Side-chain changes in a minibinder designed against CcmA

The target is the bacterial cytochrome c biogenesis ATP-binding export protein CcmA.

Target sequence: MRGGRTVFAHLDFALAPGEALLLRGPNGSGKSSLLLLLAGLIPRAGGTLLWEGETVDPRAPDWHARFHFVGHADGASRVLTVAENLRFLAGLAGGGDVEAALSAFDLAELADRPVRWLSAGQKRRLALARLLLVPRPLWLLDEPAVGLDAARRRRLEDHIREHRARGGICVVASHGDVALDDPLVLDFGEAA

Starting minibinder: PSLIEEAEILLSMAKFYRDKGDYKKLEIVKDNLRKVKRFIEDEGLNTPEYKDVKQRIKEVLAQ

Modelled complex:
């Protein structure tokens, strides 16, 4: 499989399999907006997005099936338990590994707990567990380490490393609290 | 999202999978809709918005 590529009219970058793009800069600098544009959640002012040389329709199910987006909102159903949320998402994806997802951020003991009863940190861990539920080639992560203690931050870094080792691609917006190996860097906001 | 917003998303998903003929995924969405409807009932939520949502869930589940 050839790697994915992303191009903006005023920002040009391309990512090959196994590469990570670090979006650096202050809050409000455009990092989250770039991730939302890549996910097809806000409209583009111009430019093109290519995946393996083909123009992406950001509204198309094929595009949405190629990535995980983990943003600031946790997004889980408040009515369901932790395990029920993961099973629901796996079912819609045509399968998934609920046990791997539960183990990824130590959620097994919370599996039967309704999401509405979780702490903010526990909800963050559930949002990130989706990365291990269903394999997808692209991860779009907006401040993914916020709300994690040091141990879970290291788990996240290990999961990213493993993803990349398998040819996965990630785009990470961070203030520097996530360690990435040899990332491409895109600086926002400040004059360099 | 609010409970109303959660229900609206699930109703929209049910319509999508029914129109597509994906009955396996439709049942997955219907199972979640049953849990949402039960939660609304157990919490005694009876505003006009909740009454409307419950009725629309009931209609989807009957199909």
């Amino acid at each position: 499989m050839r790697g994915g590529r992303t191009v903006f009219a005023h920002l040009d970058f391309a990512l090959a399999p196994g590469e990570a793009l670090l979006l650096r800069g202050p809050n409000g600098s455009g990092k989250s907006s770039l991730l939302l544009l890549l996910a097809g959640l806000i409209p583009r002012a111009g430019g093109t997005l290519l995946w393996e040389g083909e123009t992406v329709d950001p509204r198309a199910p094929d595009w949405h099936a190629r990535f995980h987006f983990v943003g600031h909102a946790d997004g889980a159903s408040r009515v369901l338990t932790v395990a029920e949320n993961l099973r629901f998402l796996a079912g819609l994806a045509g399968g998934g590994d609920v046990e791997a997802a539960l183990s990824a951020f130590d959620l097994a003991e919370l599996a039967d707990r309704p999401v509405r009863w979780l702490s903010a940190g526990q909800k963050r861990r559930l949002a990130l567990a989706r990365l291990l539920l269903v394999p997808r080639p692209l991860w779009l992560l907006d401040e993914p380490a916020v709300g994690l203690d040091a141990a879970r931050r290291r788990r996240l870094e290990d999961h990213i490393r493993e993803h990349r080792a398998r040819g996965g691609i990630c785009v990470v917006a961070s203030h520097g609290d996530v360690a990435l190996d040899d990332p491409l860097v895109l600086d926002f906001g400040e004059a360099a | 999202p609010s409970l109303i917003e959660e229900a609206e998303i699930l109703l929209s998903m049910a319509k999508f999978y029914r129109d597509k003929g994906d009955y396996k995924k439709l049942e997955i969405v219907k199972d979640n809709l049953r849990k949402v409807k039960r939660f609304i009932e157990d919490e005694g939520l009876n505003t006009p918005e909740y009454k409307d949502v419950k009725q629309r869930i009931k209609e989807v589940l009957a199909q």

All structures, and all judgments of whether a change strengthens, weakens or preserves binding, are computed rather than measured.

The first mutant combines I28L, V29A and F39L and is predicted to be a far worse binder than the starting design. In the starting binder's second helix, I28 rests against the target's F88 and G91, V29 grazes F88 and L92, and F39 lies on V79 and R116. The mutant cannot be placed reliably on the target. Reshaping one hydrophobic side chain and shrinking two may loosen the fit, though their effects cannot be separated.

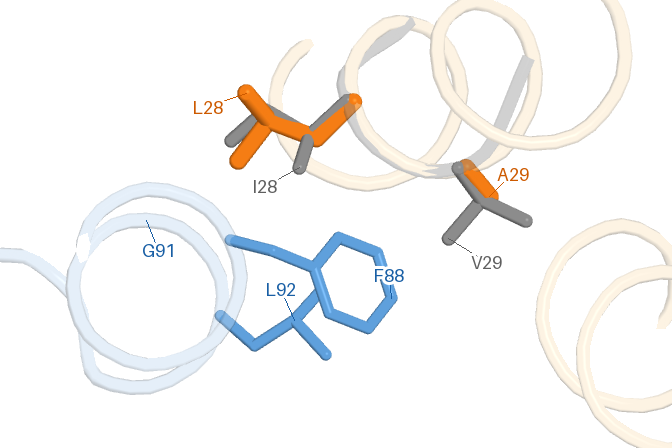
I28L and V29A overlaid on the earlier pose near target F88, G91 and L92, with old side chains gray, new ones orange and target residues blue. The close-ups each come from a single predicted structure, whose polar contacts are dashed; the discussion ignores those that don't recur across predictions.

The predicted effect of P1M, I28V and V29I on binding is favorable. V28 keeps the target's F88 and G91 and adds L92, while I29 settles against F88 and L92, which valine only brushed. The N-terminal M1 lightly touches target A76 and R78. Moving one carbon from position 28 to 29 may seat the second helix better, even though the binder's M13 loses F88 and its Y17 eases off L92. All three mutations enter the running best.

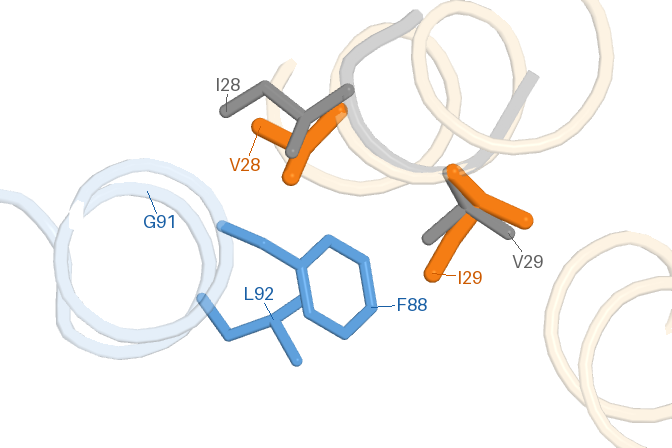
I28V and V29I beside target F88, G91 and L92.

Y17F with V28I may render the binder less potent at binding than the running best, according to the prediction. Position 17, in the first helix, only skims target L92 with or without its hydroxyl, and I28 meets the same F88, G91 and L92 as valine. The contacts do not explain the decline, and Y17 and V28 stay.

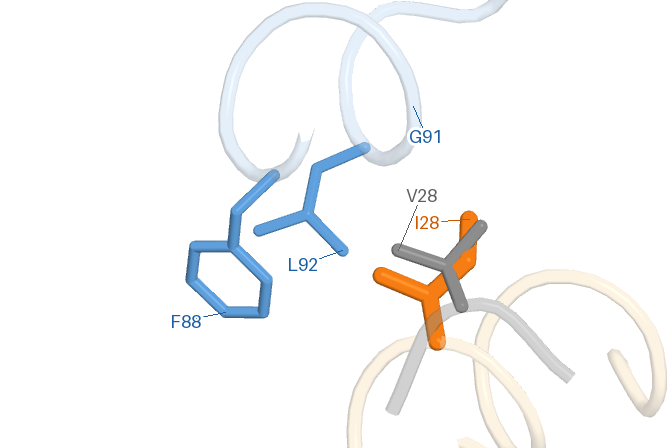
V28I beside target F88, G91 and L92.

Next is L3Y, and predicted binding holds about level. Near the start of the first helix, L3 hardly reaches the target's R78 and V79. Tyrosine lies against both and hydrogen-bonds to R78, which also gains contacts from the binder's M1 and E6. Extra contacts with this loop do not necessarily help, and the mutation is not adopted.

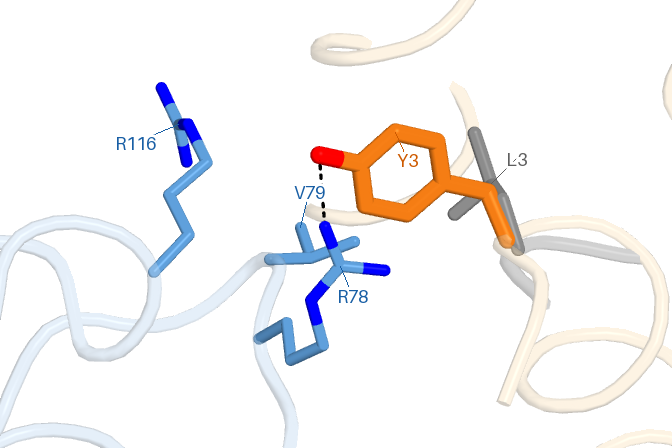
L3Y with target R78, V79 and R116.

What is modeled next is L10F with N32E, and the pair appears to impair binding severely. The binder's L10 and N32 meet target F88 from different helices, with N32 also touching L80. No dependable pose emerges for the mutant. A larger ring could crowd F88, or a carboxylate could sit poorly on this hydrophobic surface near the target's acidic E84. Neither mutation is kept.

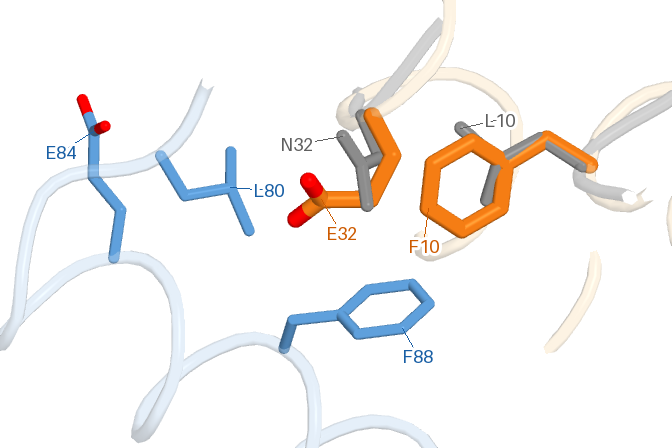
N32E and L10F overlaid on the earlier pose near target L80, E84 and F88.

The mutant carrying I29A, K35M and F39I is predicted to bind far worse than the running best. Its position on the target is uncertain, but each mutation removes something plausibly useful from the second helix. Alanine shortens the side chain against target F88 and L92, methionine cannot make the lysine's salt bridge to E84, and isoleucine replaces the ring covering V79 and R116. The set is discarded.

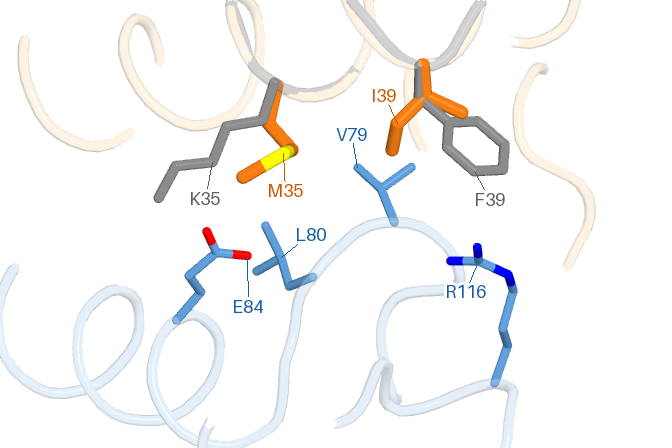
K35M and F39I overlaid on the earlier pose near target V79, L80, E84 and R116.

The computed effect of K25R on binding is favorable. Early in the second helix, lysine leans on target L92 and hydrogen-bonds to its backbone, and arginine does the same. The unchanged contacts leave the gain unexplained, although the broader guanidinium group may offer a backbone carbonyl better hydrogen-bond geometry. R25 joins the running best.

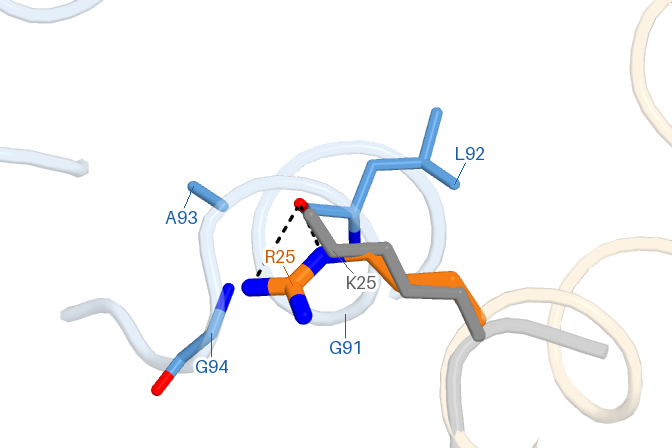
K25R with target G91, L92, A93 and G94.

R25A may render the binder far less potent in predicted binding than the running best. The complex no longer takes a trustworthy arrangement. A methyl group can neither supply the hydrogen bond to target L92 nor match arginine's reach along it, so this single mutation suggests that position 25 anchors the interface. Arginine stays.

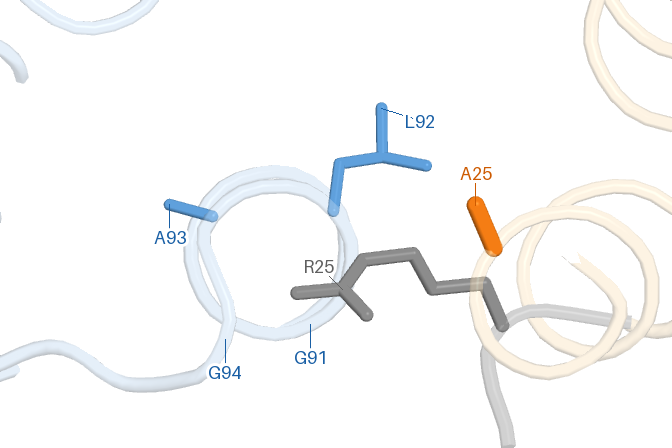
R25A with target G91, L92, A93 and G94.

With R25W at the same site, predicted binding worsens sharply. Again there is no reliable pose, so bulk alone does not seem to replace arginine. The rigid indole probably cannot both lie along target L92 and reach its backbone, as the flexible, positively charged lysine and arginine do. R25 is retained.

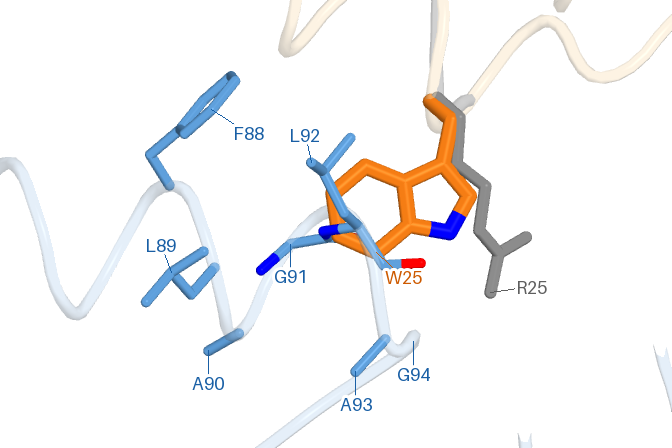
R25W overlaid on the earlier pose near target F88, G91, L92 and G94.

Modeled together, I9M and N32R appear to enhance binding. Position 9, in the first helix, makes no lasting target contact with either side chain. R32 lies on target L80 and F88 as asparagine did, while the binder's M1 now meets G75 and its K35 meets V79. Arginine's long aliphatic stem and positive charge may suit this patch near E84, but an indirect contribution from M9 cannot be excluded. Both are carried forward.

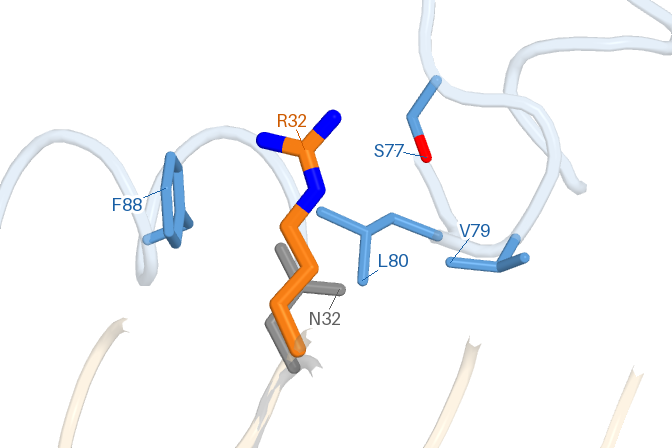
N32R with target S77, V79, L80 and F88.

The E6Q mutant is predicted to be a far worse binder than the running best. From the first helix, E6 rests on target S77 and hydrogen-bonds to both S77 and the R78 backbone. With glutamine, the binder cannot be positioned with confidence. Since the two side chains are nearly the same size, the loop probably needs the charged carboxylate, with both oxygens available as acceptors. E6 remains.

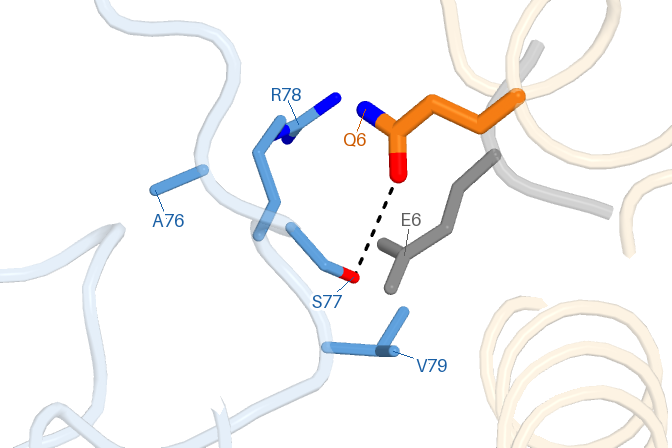
E6Q with target A76, S77, R78 and V79.

The predicted effect of M1F with K35E is strongly detrimental. In the running best, M1 touches target G75, while K35 lies on V79 and pairs with E84. The mutant has no convincing pose. Turning a salt bridge into two facing negative charges is the likelier cause, though the new terminal ring may contribute. Both mutations are dropped.

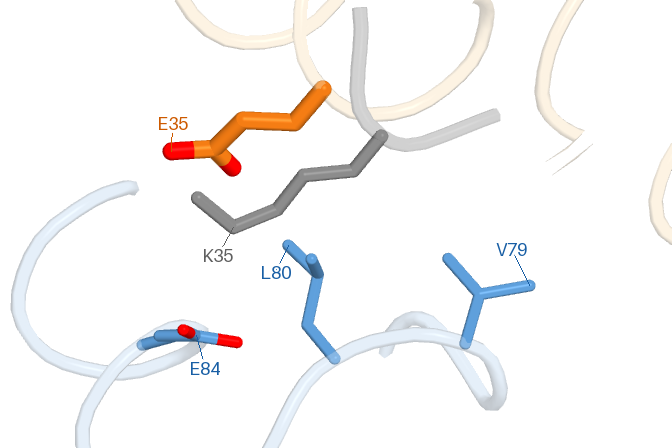
K35E with target V79, L80 and E84.

R32H with F39Y may render the binder less potent, with predicted binding below the running best. H32 keeps target L80 and F88 and adds a hydrogen bond to S77, and Y39 still covers V79 and R116. However, the binder's M1 leaves G75, L3 leaves R78, and E6 loses its bond to the R78 backbone. The new hydrogen bond seems not to offset this weaker hold on the loop, and R32 and F39 stay.

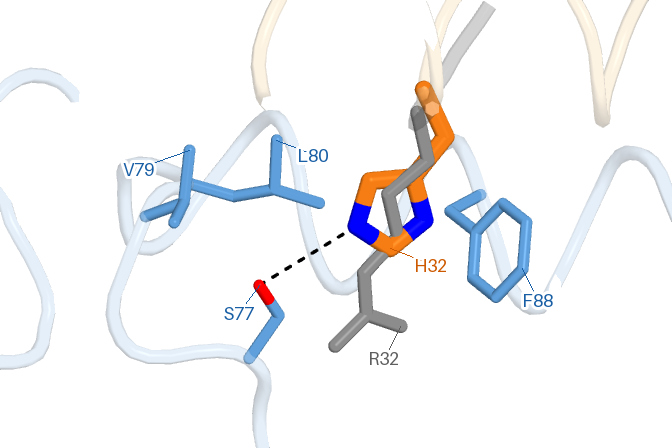
R32H with target S77, V79, L80 and F88.

When V28L accompanies K35E, predicted binding worsens greatly. The model finds no secure placement. Leucine branches farther out than valine and may fit poorly against target F88, G91 and L92, but the charge reversal opposite E84 could account for the loss alone. The running best is unchanged.

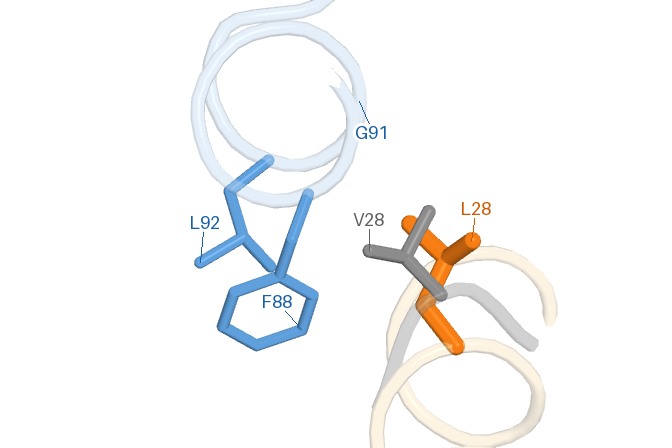
V28L beside target F88, G91 and L92.

Modeled as a pair, V28T and R32E appear to impair binding severely. No well-defined complex results. Threonine preserves valine's shape but brings a hydroxyl to target F88, G91 and L92, while glutamate puts a negative charge against L80 and F88. Either could be responsible, although glutamate at position 32 also featured in an earlier large decline. Neither is adopted.

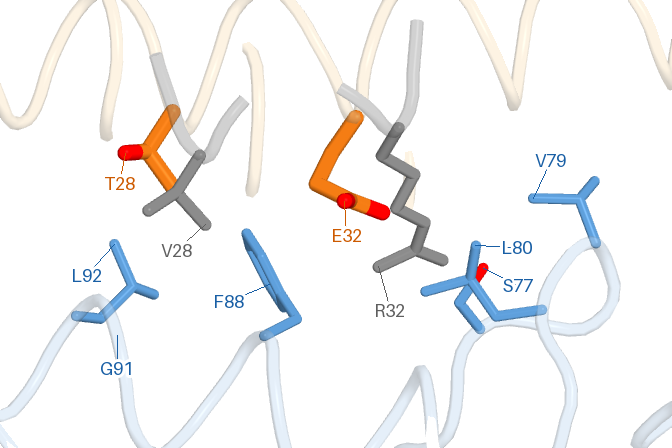
R32E and V28T with target S77, V79, L80, F88, G91 and L92.

The best design overall carries P1M, I9M, K25R, I28V, V29I and N32R. It has a confidently modeled interface and is predicted to bind far better than the starting design.

Final sequence: MSLIEEAEMLLSMAKFYRDKGDYKRLEVIKDRLRKVKRFIEDEGLNTPEYKDVKQRIKEVLAQ

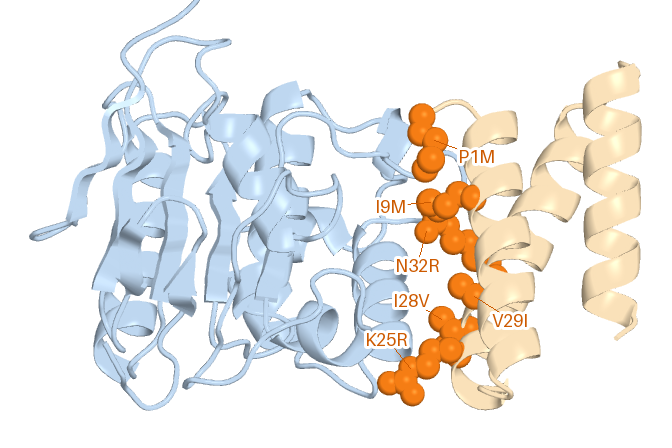
The final complex, with the target pale blue, the binder pale orange and side chains that differ from the start shown as orange spheres.

The predictions favor a binder that covers the target's hydrophobic V79, L80, F88 and L92 and secures that surface with charged side chains. The clearest requirements, each tested alone, are glutamate at binder position 6 for the S77–R78 loop and a long basic residue at 25, preferably arginine, for L92 and its backbone. Combined mutations give less certain support to compact V28 and larger I29 against F88 and L92, L10 against F88, R32 over L80 and F88, K35 opposite E84, and F39 over V79 and R116. The binder's V36, also on V79, is untested, and a ring at position 3 brings no clear gain.

The predictions argue against glutamine at 6 and alanine or tryptophan at 25. More tentatively, they disfavor acids at 32 or 35, leucine or threonine at 28, alanine at 29, and loss of the ring at 39.